# Designing a minibinder against ribosomal protein bS20

The target is small ribosomal subunit protein bS20 from an Opitutae bacterium.

Target sequence: MANSKSALKNARKTRARTLRNRHVKSRLKTLERQFQTCLEGKDEEAARKASAIFISALDRAAKSSIIHENKAARKKSACAKKLAAGAKTPSKSSQDKAPEETPEVTEES

Starting binder: SLYKKIDNLLDILIDDLDPENIKKAEALLEDIKKEVEESGDEDAEEYGYGELIKAAQEIIDEAKAEQ

The two are predicted to dock like this:
């Protein structure tokens, strides 16, 4: 039977690391949901702040090898794309999409 | 915050568990249990606090038995 003191300590450390990985991954899911909620509420400033927190957590998780760097990179890229899409419909100025500006009532208030 | 308390607990559990660290982990786990019970949030169950607390308690109990 393999139940040496060193093996028991390693098993506990492995379980503790697994638990931390779960904890970090669960926080990543929460931060991602909060970011998505801000996007859906069209609060661009809140969305930007939420994404910065989420991206920081992704970087830390990848640095600790809790998630793969490729997964972190994909999530960060998706965040940047979603923020860019929201910025193309700013709440305070005209849109600068392909049609550019609204031509008819462009009086420049 | 609850996330930070859990993170601190897990840092202790990942290191070598001498009697002092076991005592710290037990106290912190009790704080976490109280905070989770007071929140009473169903979204907290989706986060898995109950399973995390149970697993952390098992790790602590095993380390105590070896001391």
């Amino acid at each position: 039977m393999a139940n040496s003191k060193s093996a028991l300590k390693n098993a506990r450390k492995t379980r503790a690391r697994t638990l931390r990985n779960r904890h970090v991954k669960s926080r990543l899911k929460t931060l991602e949901r909060q970011f998505q909620t801000c996007l859906e509420g069209k609060d661009e400033e809140a969305a930007r702040k939420a994404s910065a927190i989420f991206i920081s957590a992704l970087d830390r998780a990848a640095k600790s090898s809790i998630i793969h760097e490729n997964k972190a990179a994909r999530k960060k890229s998706a965040c940047a794309k979603k923020l860019a899409a929201g910025a193309k419909t700013p709440s305070k100025s005209s849109q600068d999409k392909a049609p550019e500006e609204t031509p008819e009532v462009t009086e420049e208030s | 915050s609850l996330y930070k308390k859990i993170d601190n607990l897990l840092d202790i559990l990942i290191d070598d568990l001498d009697p002092e660290n076991i005592k710290k982990a037990e106290a912190l786990l009790e704080d976490i249990k109280k905070e989770v019970e007071e929140s009473g949030d169903e979204d907290a169950e989706e986060y898995g606090y109950g399973e995390l607390i149970k697993a952390a308690q098992e790790i602590i109990d095993e380390a105590k038995a070896e001391q």

Every structure and binding effect described here is computed, so each is a plausible estimate and none is a measurement.

## 1. Y3M, L10F, D11E

These swaps in the binder's first helix leave predicted binding about the same, and the starting design remains the running best. Met3 keeps the old tyrosine's contact with target Arg27 but loses its packing and backbone hydrogen bond with His23. Phe10 also lets go of His23, and Glu11 gives up the salt bridge to Arg20. New contacts may compensate, as binder Tyr47 reaches target Thr30 and Gln34, and binder Tyr49 meets His23.

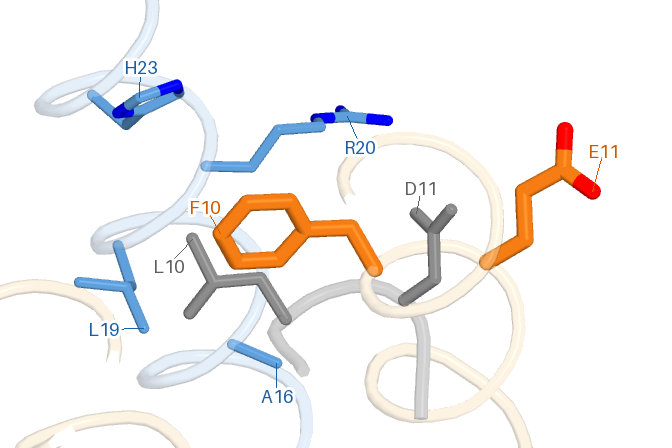
L10F and D11E near target Ala16, Leu19, Arg20 and His23, with old side chains in gray, new ones in orange and target residues in blue. Only one of the repeated predictions is pictured each time, with dashes for its possible hydrogen bonds; the text counts only contacts that most of the models share.

## 2. L10I, D16S, L52I

Predicted binding hardly moves, so the variant is set aside. Ile10 covers target Leu19, Arg20 and His23 just as leucine does, and Ile52 adds Leu19 to its His23 contact. In the binder's loop, Ser16 loses the salt bridge to target Lys13, while another forms between binder Glu46 and target Arg33. Gains and losses may simply cancel.

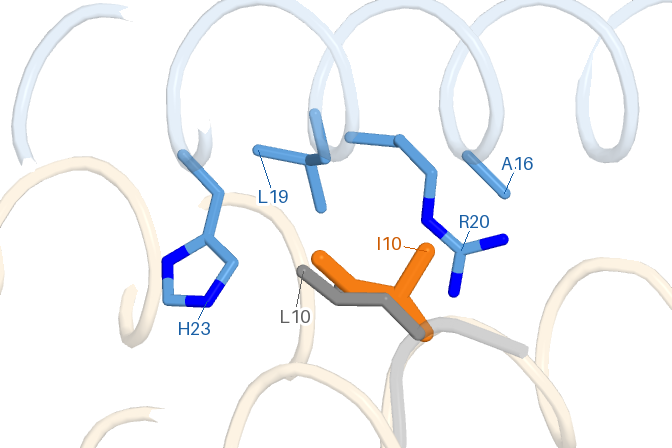
L10I beside target Ala16, Leu19, Arg20 and His23.

## 3. I6H, I14W, Y47N

This combination is predicted to weaken binding severely and is dropped. In the running best, Ile6 rests against target His23, Ile14 lies across Ala16, Arg17 and Arg20, and Tyr47 has no lasting partner. The variant cannot be placed reliably on the target, so there are no new contacts to interpret. Replacing both aliphatic side chains with rings may spoil the fit.

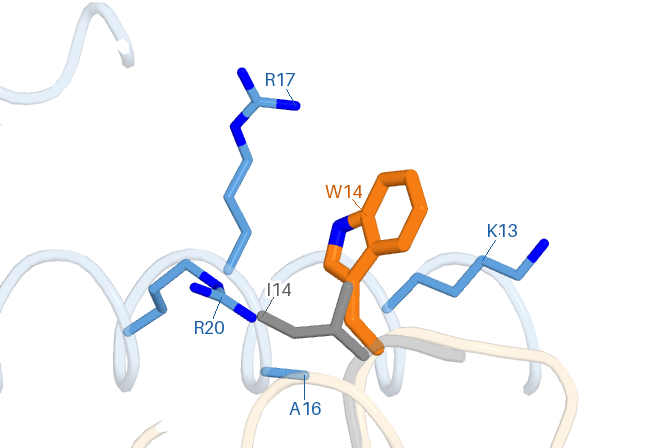
I14W with target Lys13, Ala16, Arg17 and Arg20.

## 4. L52Y

Tyrosine here, in the binder's fourth helix, makes no real difference to predicted binding and is not kept. Where leucine touches target His23, the ring also reaches Leu19 and Arg22, and it hydrogen bonds to the His23 backbone. There is evidently room for it, but a broader footprint need not mean a better design.

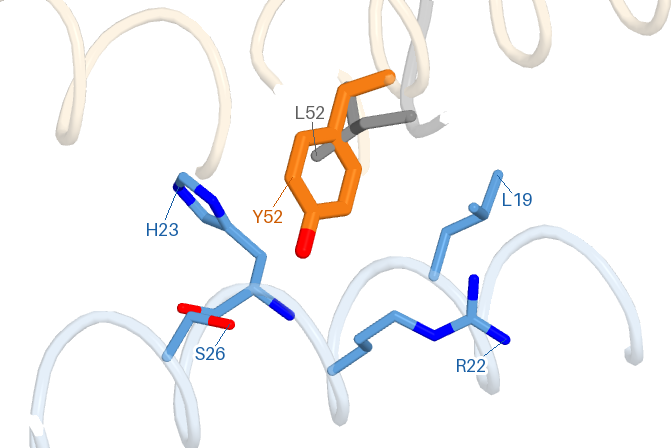
L52Y among target Leu19, Arg22, His23 and Ser26.

## 5. I14W, Y47V, A56L

Together these swaps are predicted to weaken binding, and the starting design stays. Trp14 lies against target Lys13 and Arg17, abandoning Ala16 and Arg20. Val47 gains target Ser26 and Leu56 settles against Leu19, but binder Tyr3 loses its backbone hydrogen bond to His23. I suspect tryptophan is too bulky for the patch isoleucine covers, though it is never tested alone.

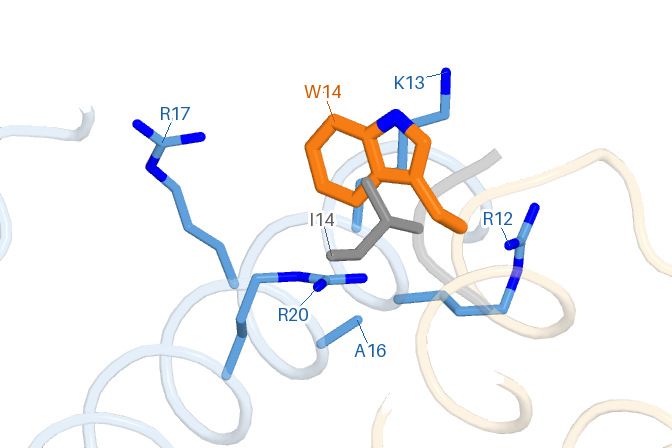
I14W near target Arg12, Lys13, Ala16, Arg17 and Arg20.

## 6. D11Q

This swap is predicted to strengthen binding, and the variant becomes the running best. Asp11 forms a salt bridge with target Arg20, whereas neutral Gln11 only grazes it. The contacts do not explain the gain. Glutamine generally suits a helix better than aspartate, which may contribute, but in any case this charge pair looks dispensable.

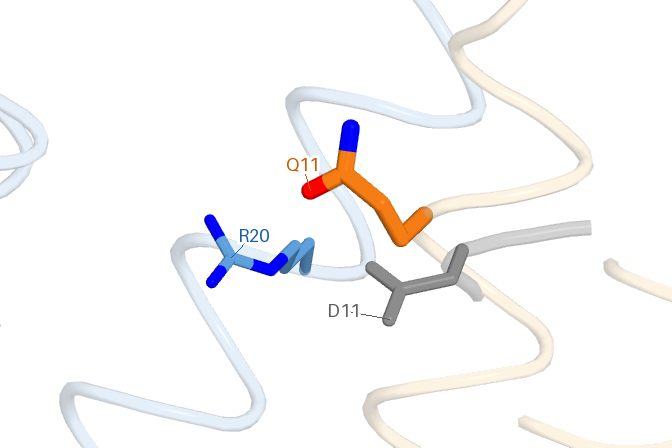
D11Q next to target Arg20.

## 7. I14M, E45Q, E66D

The model predicts stronger binding, and all three swaps are carried forward. Met14 retains target Ala16, Arg17 and Arg20, its flexible chain plausibly fitting along the nonpolar stems of the arginines. Position 45 has no stable target contact before or after. Near the binder's C terminus, the shorter Asp66 keeps the salt bridge to target Arg12 but loses Leu8. Nothing in these contacts singles out the source of the gain.

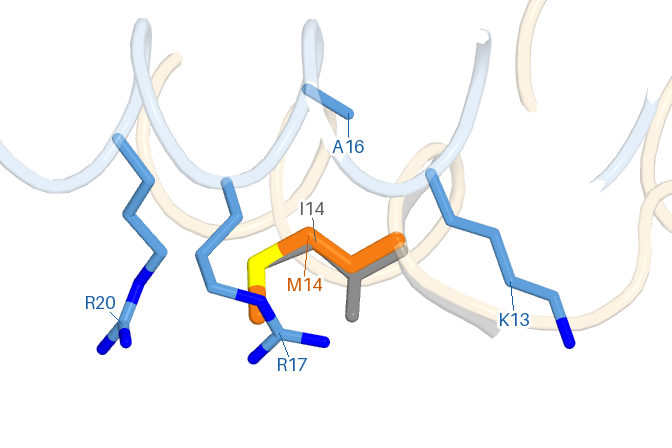
I14M against target Lys13, Ala16, Arg17 and Arg20.

## 8. D7E, Y47A, L52D

Binding is predicted to be essentially unchanged, and the running best stands. In that design, Asp7 pairs with target Arg20 and Tyr47 leans on Ser26. Glu7 loses the salt bridge and Ala47 most of the Ser26 contact. Meanwhile Asp52 trades packing against target His23 for a salt bridge to Arg22, and binder Tyr49 picks up His23, perhaps offsetting the losses.

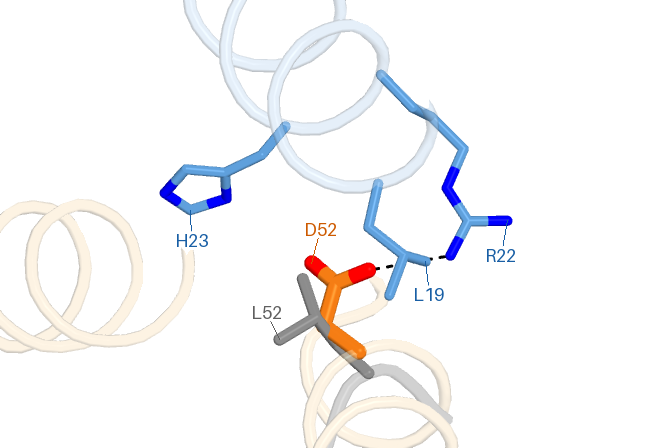
L52D beside target Leu19, Arg22 and His23.

## 9. A55L

The larger side chain has no clear effect on predicted binding, so alanine stays. Both residues meet target Leu19 from the fourth helix. Leucine against leucine is a natural pairing, but the extra carbons find no new partner, and a methyl group seems to be enough.

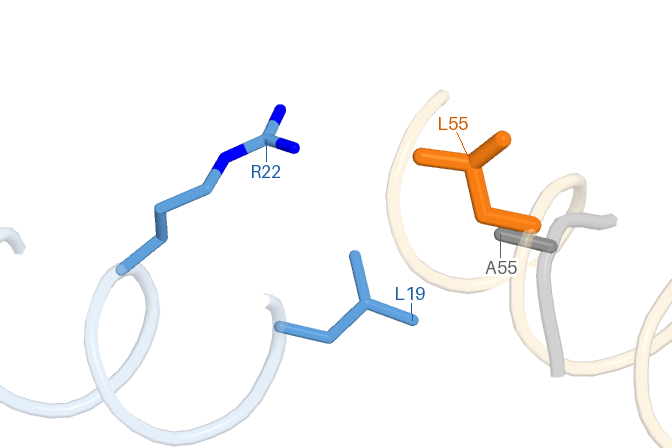
A55L near target Leu19 and Arg22.

## 10. I6L

Predicted binding holds level, and the swap is not adopted. Leu6 sits against target His23 as isoleucine does, and binder Leu52 gains a contact with target Leu19. The exact branching at position 6 appears to matter little.

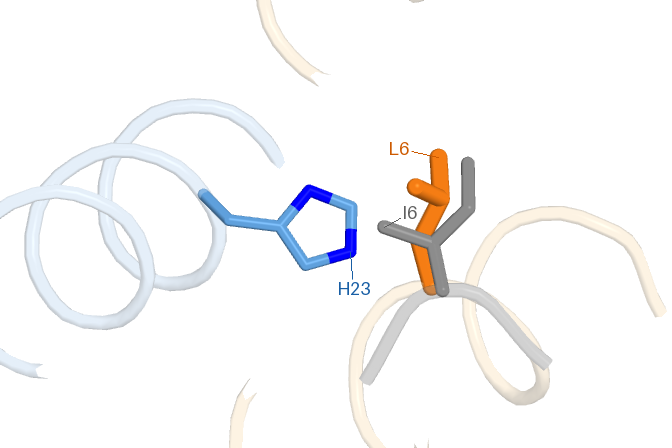
I6L alongside target His23.

## 11. I6N, L10Q, Y47E

A sharp weakening of binding is predicted, and the variant is discarded. Asn6 still touches target His23 and even hydrogen bonds to it, but Gln10 loses His23, keeping Leu19 and Arg20. Glu47 contacts target Arg27 where tyrosine met Ser26, and binder Tyr3 loses its backbone hydrogen bond. Burying polar amides in place of hydrocarbon probably costs more than the new hydrogen bond repays, although the swaps cannot be separated.

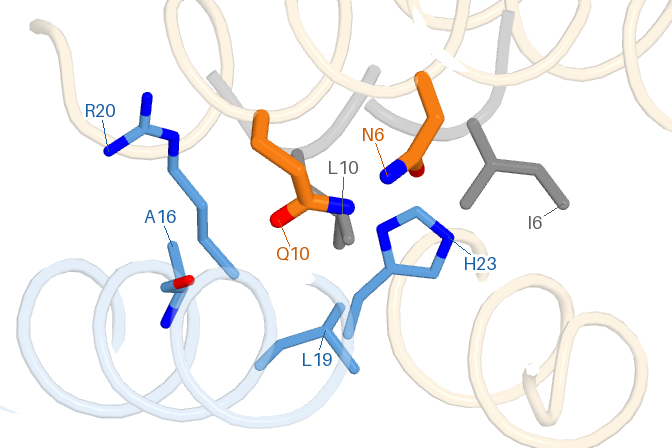
L10Q and I6N facing target Ala16, Leu19, Arg20 and His23.

## 12. Y47F, E62Y, D66R

These swaps are predicted to weaken binding greatly and are not retained. Phe47 loses target Ser26. Tyr62 gives up the salt bridge to target Arg15 and only brushes Leu8, while Arg66 loses the bridge to Arg12. Binder Glu58 takes over Arg15, apparently to little avail. Removing acids and adding a positive charge beside this arginine-rich stretch is the likeliest cause.

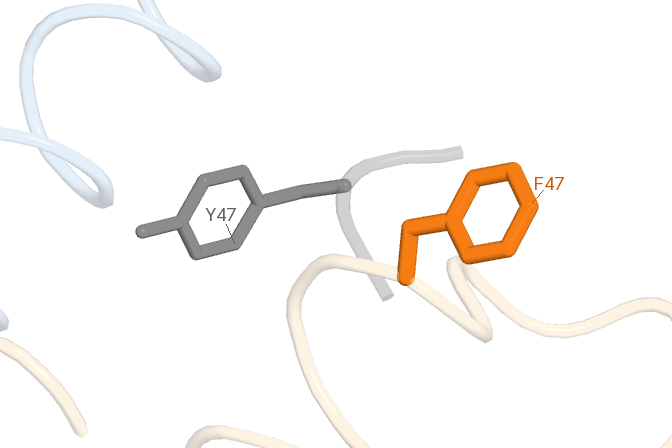
Y47F, with the old binder laid onto the new pose and no target residue close enough to draw.

## 13. Y3F, A55V, I59R

Predicted binding is far weaker, leaving the running best in place. Phe3 preserves the tyrosine's contacts, and Val55 adds target Arg15 to Leu19. Ile59, however, spans target Arg12, Arg15 and Ala16, whereas Arg59 keeps only Arg12 and brings like charges together. Binder Leu52 also loses target His23. Repulsion and lost packing make position 59 the main suspect.

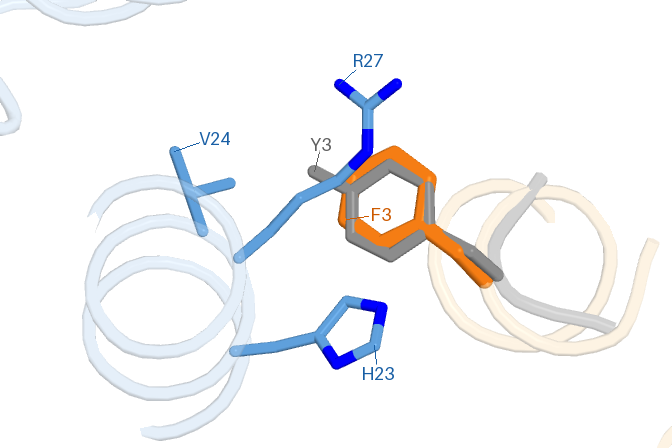
Y3F beside target His23, Val24 and Arg27.

## 14. I6H

On its own, this swap is predicted to weaken binding, so it is left behind. His6 still meets target His23, and binder Tyr49 and Leu52 gain contacts with His23 and Leu19, respectively. The contacts therefore do not account for the loss. A flat, polar ring may fill this site less well than an aliphatic group, which could also explain part of the third variant's result.

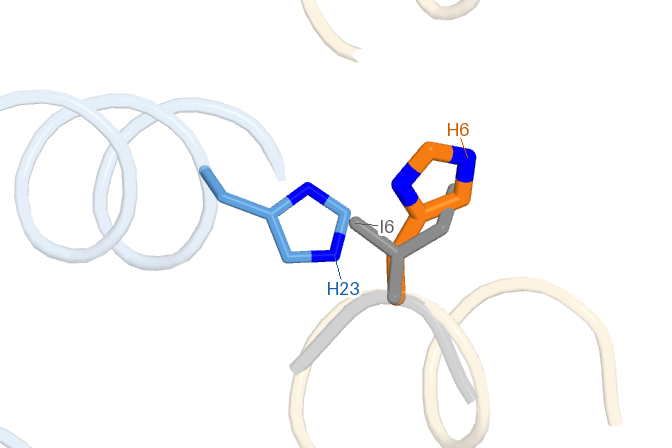
I6H next to target His23.

## 15. I6V, D7L, L52K

This variant is predicted to strengthen binding and takes over as the running best. Val6 maintains the contact with target His23. Leu7 replaces the salt bridge to Arg20 with packing against both Arg20 and His23, while binder Gln11 loses its Arg20 contact. Lys52 stays against His23 and adds a hydrogen bond to it. Fuller enclosure of that histidine is a reasonable explanation, but the credit belongs to the set.

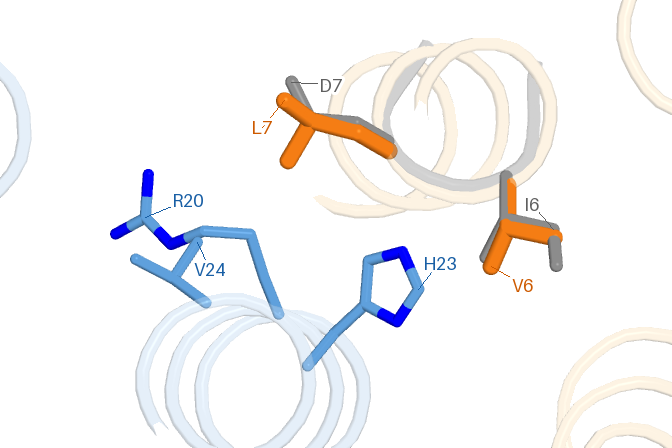
D7L and I6V around target Arg20, His23 and Val24.

## 16. L7R, M14A, E51F

The prediction is for weaker binding, and none of these swaps is kept. Arg7 leaves target Arg20 and His23 for Val24, and comes close to the like charge of target Arg60. Ala14 keeps Ala16 and Arg17 but no longer reaches Arg20. Phe51 merely skims target Leu19, as glutamate did Arg22. Binder Gln11 now hydrogen bonds to Arg20, but lost packing and repulsion probably outweigh that.

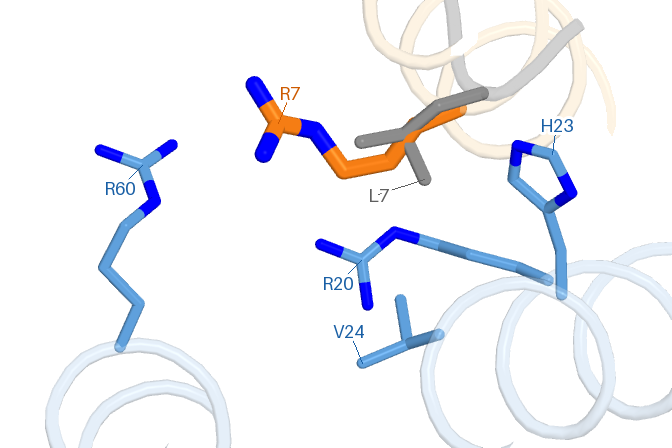
L7R with target Arg20, His23, Val24 and Arg60.

## 17. K4D, K5R, A56S

Predicted binding stays much as it is, and so does the running best. None of these binder positions holds a consistent target contact before or after, which may be why the changes in charge and polarity are tolerated.

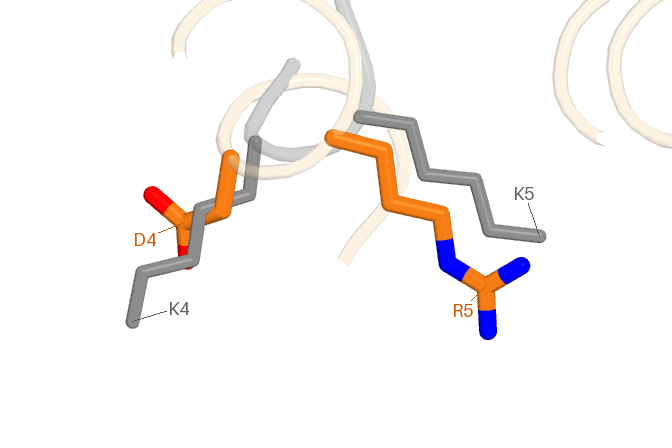
K4D and K5R, with no target residue near enough to be drawn.

## The best design and what bS20 wants

The best design overall is variant 15, which carries I6V, D7L, D11Q, I14M, E45Q, L52K and E66D. It is predicted to bind far more strongly than the starting design, with a confidently modelled interface.

Final binder: SLYKKVLNLLQILMDDLDPENIKKAEALLEDIKKEVEESGDEDAQEYGYGEKIKAAQEIIDEAKADQ

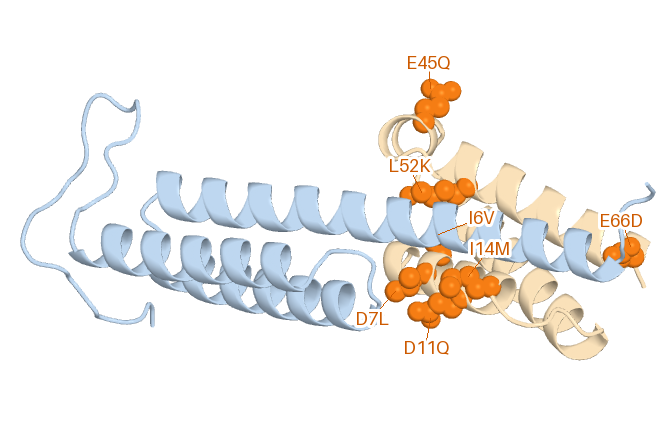
The final complex, with the target in pale blue, the binder in pale orange and side chains that differ from the start as orange spheres.

The predictions favor a binder that covers the target's basic helical face with nonpolar side chains and places acids at the edge. Target His23 is the hub, surrounded by binder Tyr3, Val6, Leu7, Leu10, Tyr49 and Lys52. Position 6 does best with an aliphatic residue, while 52 accepts varied chemistry. Leu7, Leu10 and Met14 lie along target Arg20, where the better designs do without salt bridges from positions 7 and 11.

Farther along, alanine at binder position 55 suffices for target Leu19, and Ile59 supplies a hydrophobic surface for Arg12, Arg15 and Ala16. Binder Asp16, Glu62 and Asp66 pair with target Lys13, Arg15 and Arg12, respectively, though the first seems replaceable.

The clearest thing to avoid is histidine at position 6. On the less direct evidence of combined swaps, the predictions also disfavor amides at 6 and 10, tryptophan or alanine at 14, loss of the acids at 62 and 66, and arginine at 7, 59 or 66, close to the target's own arginines.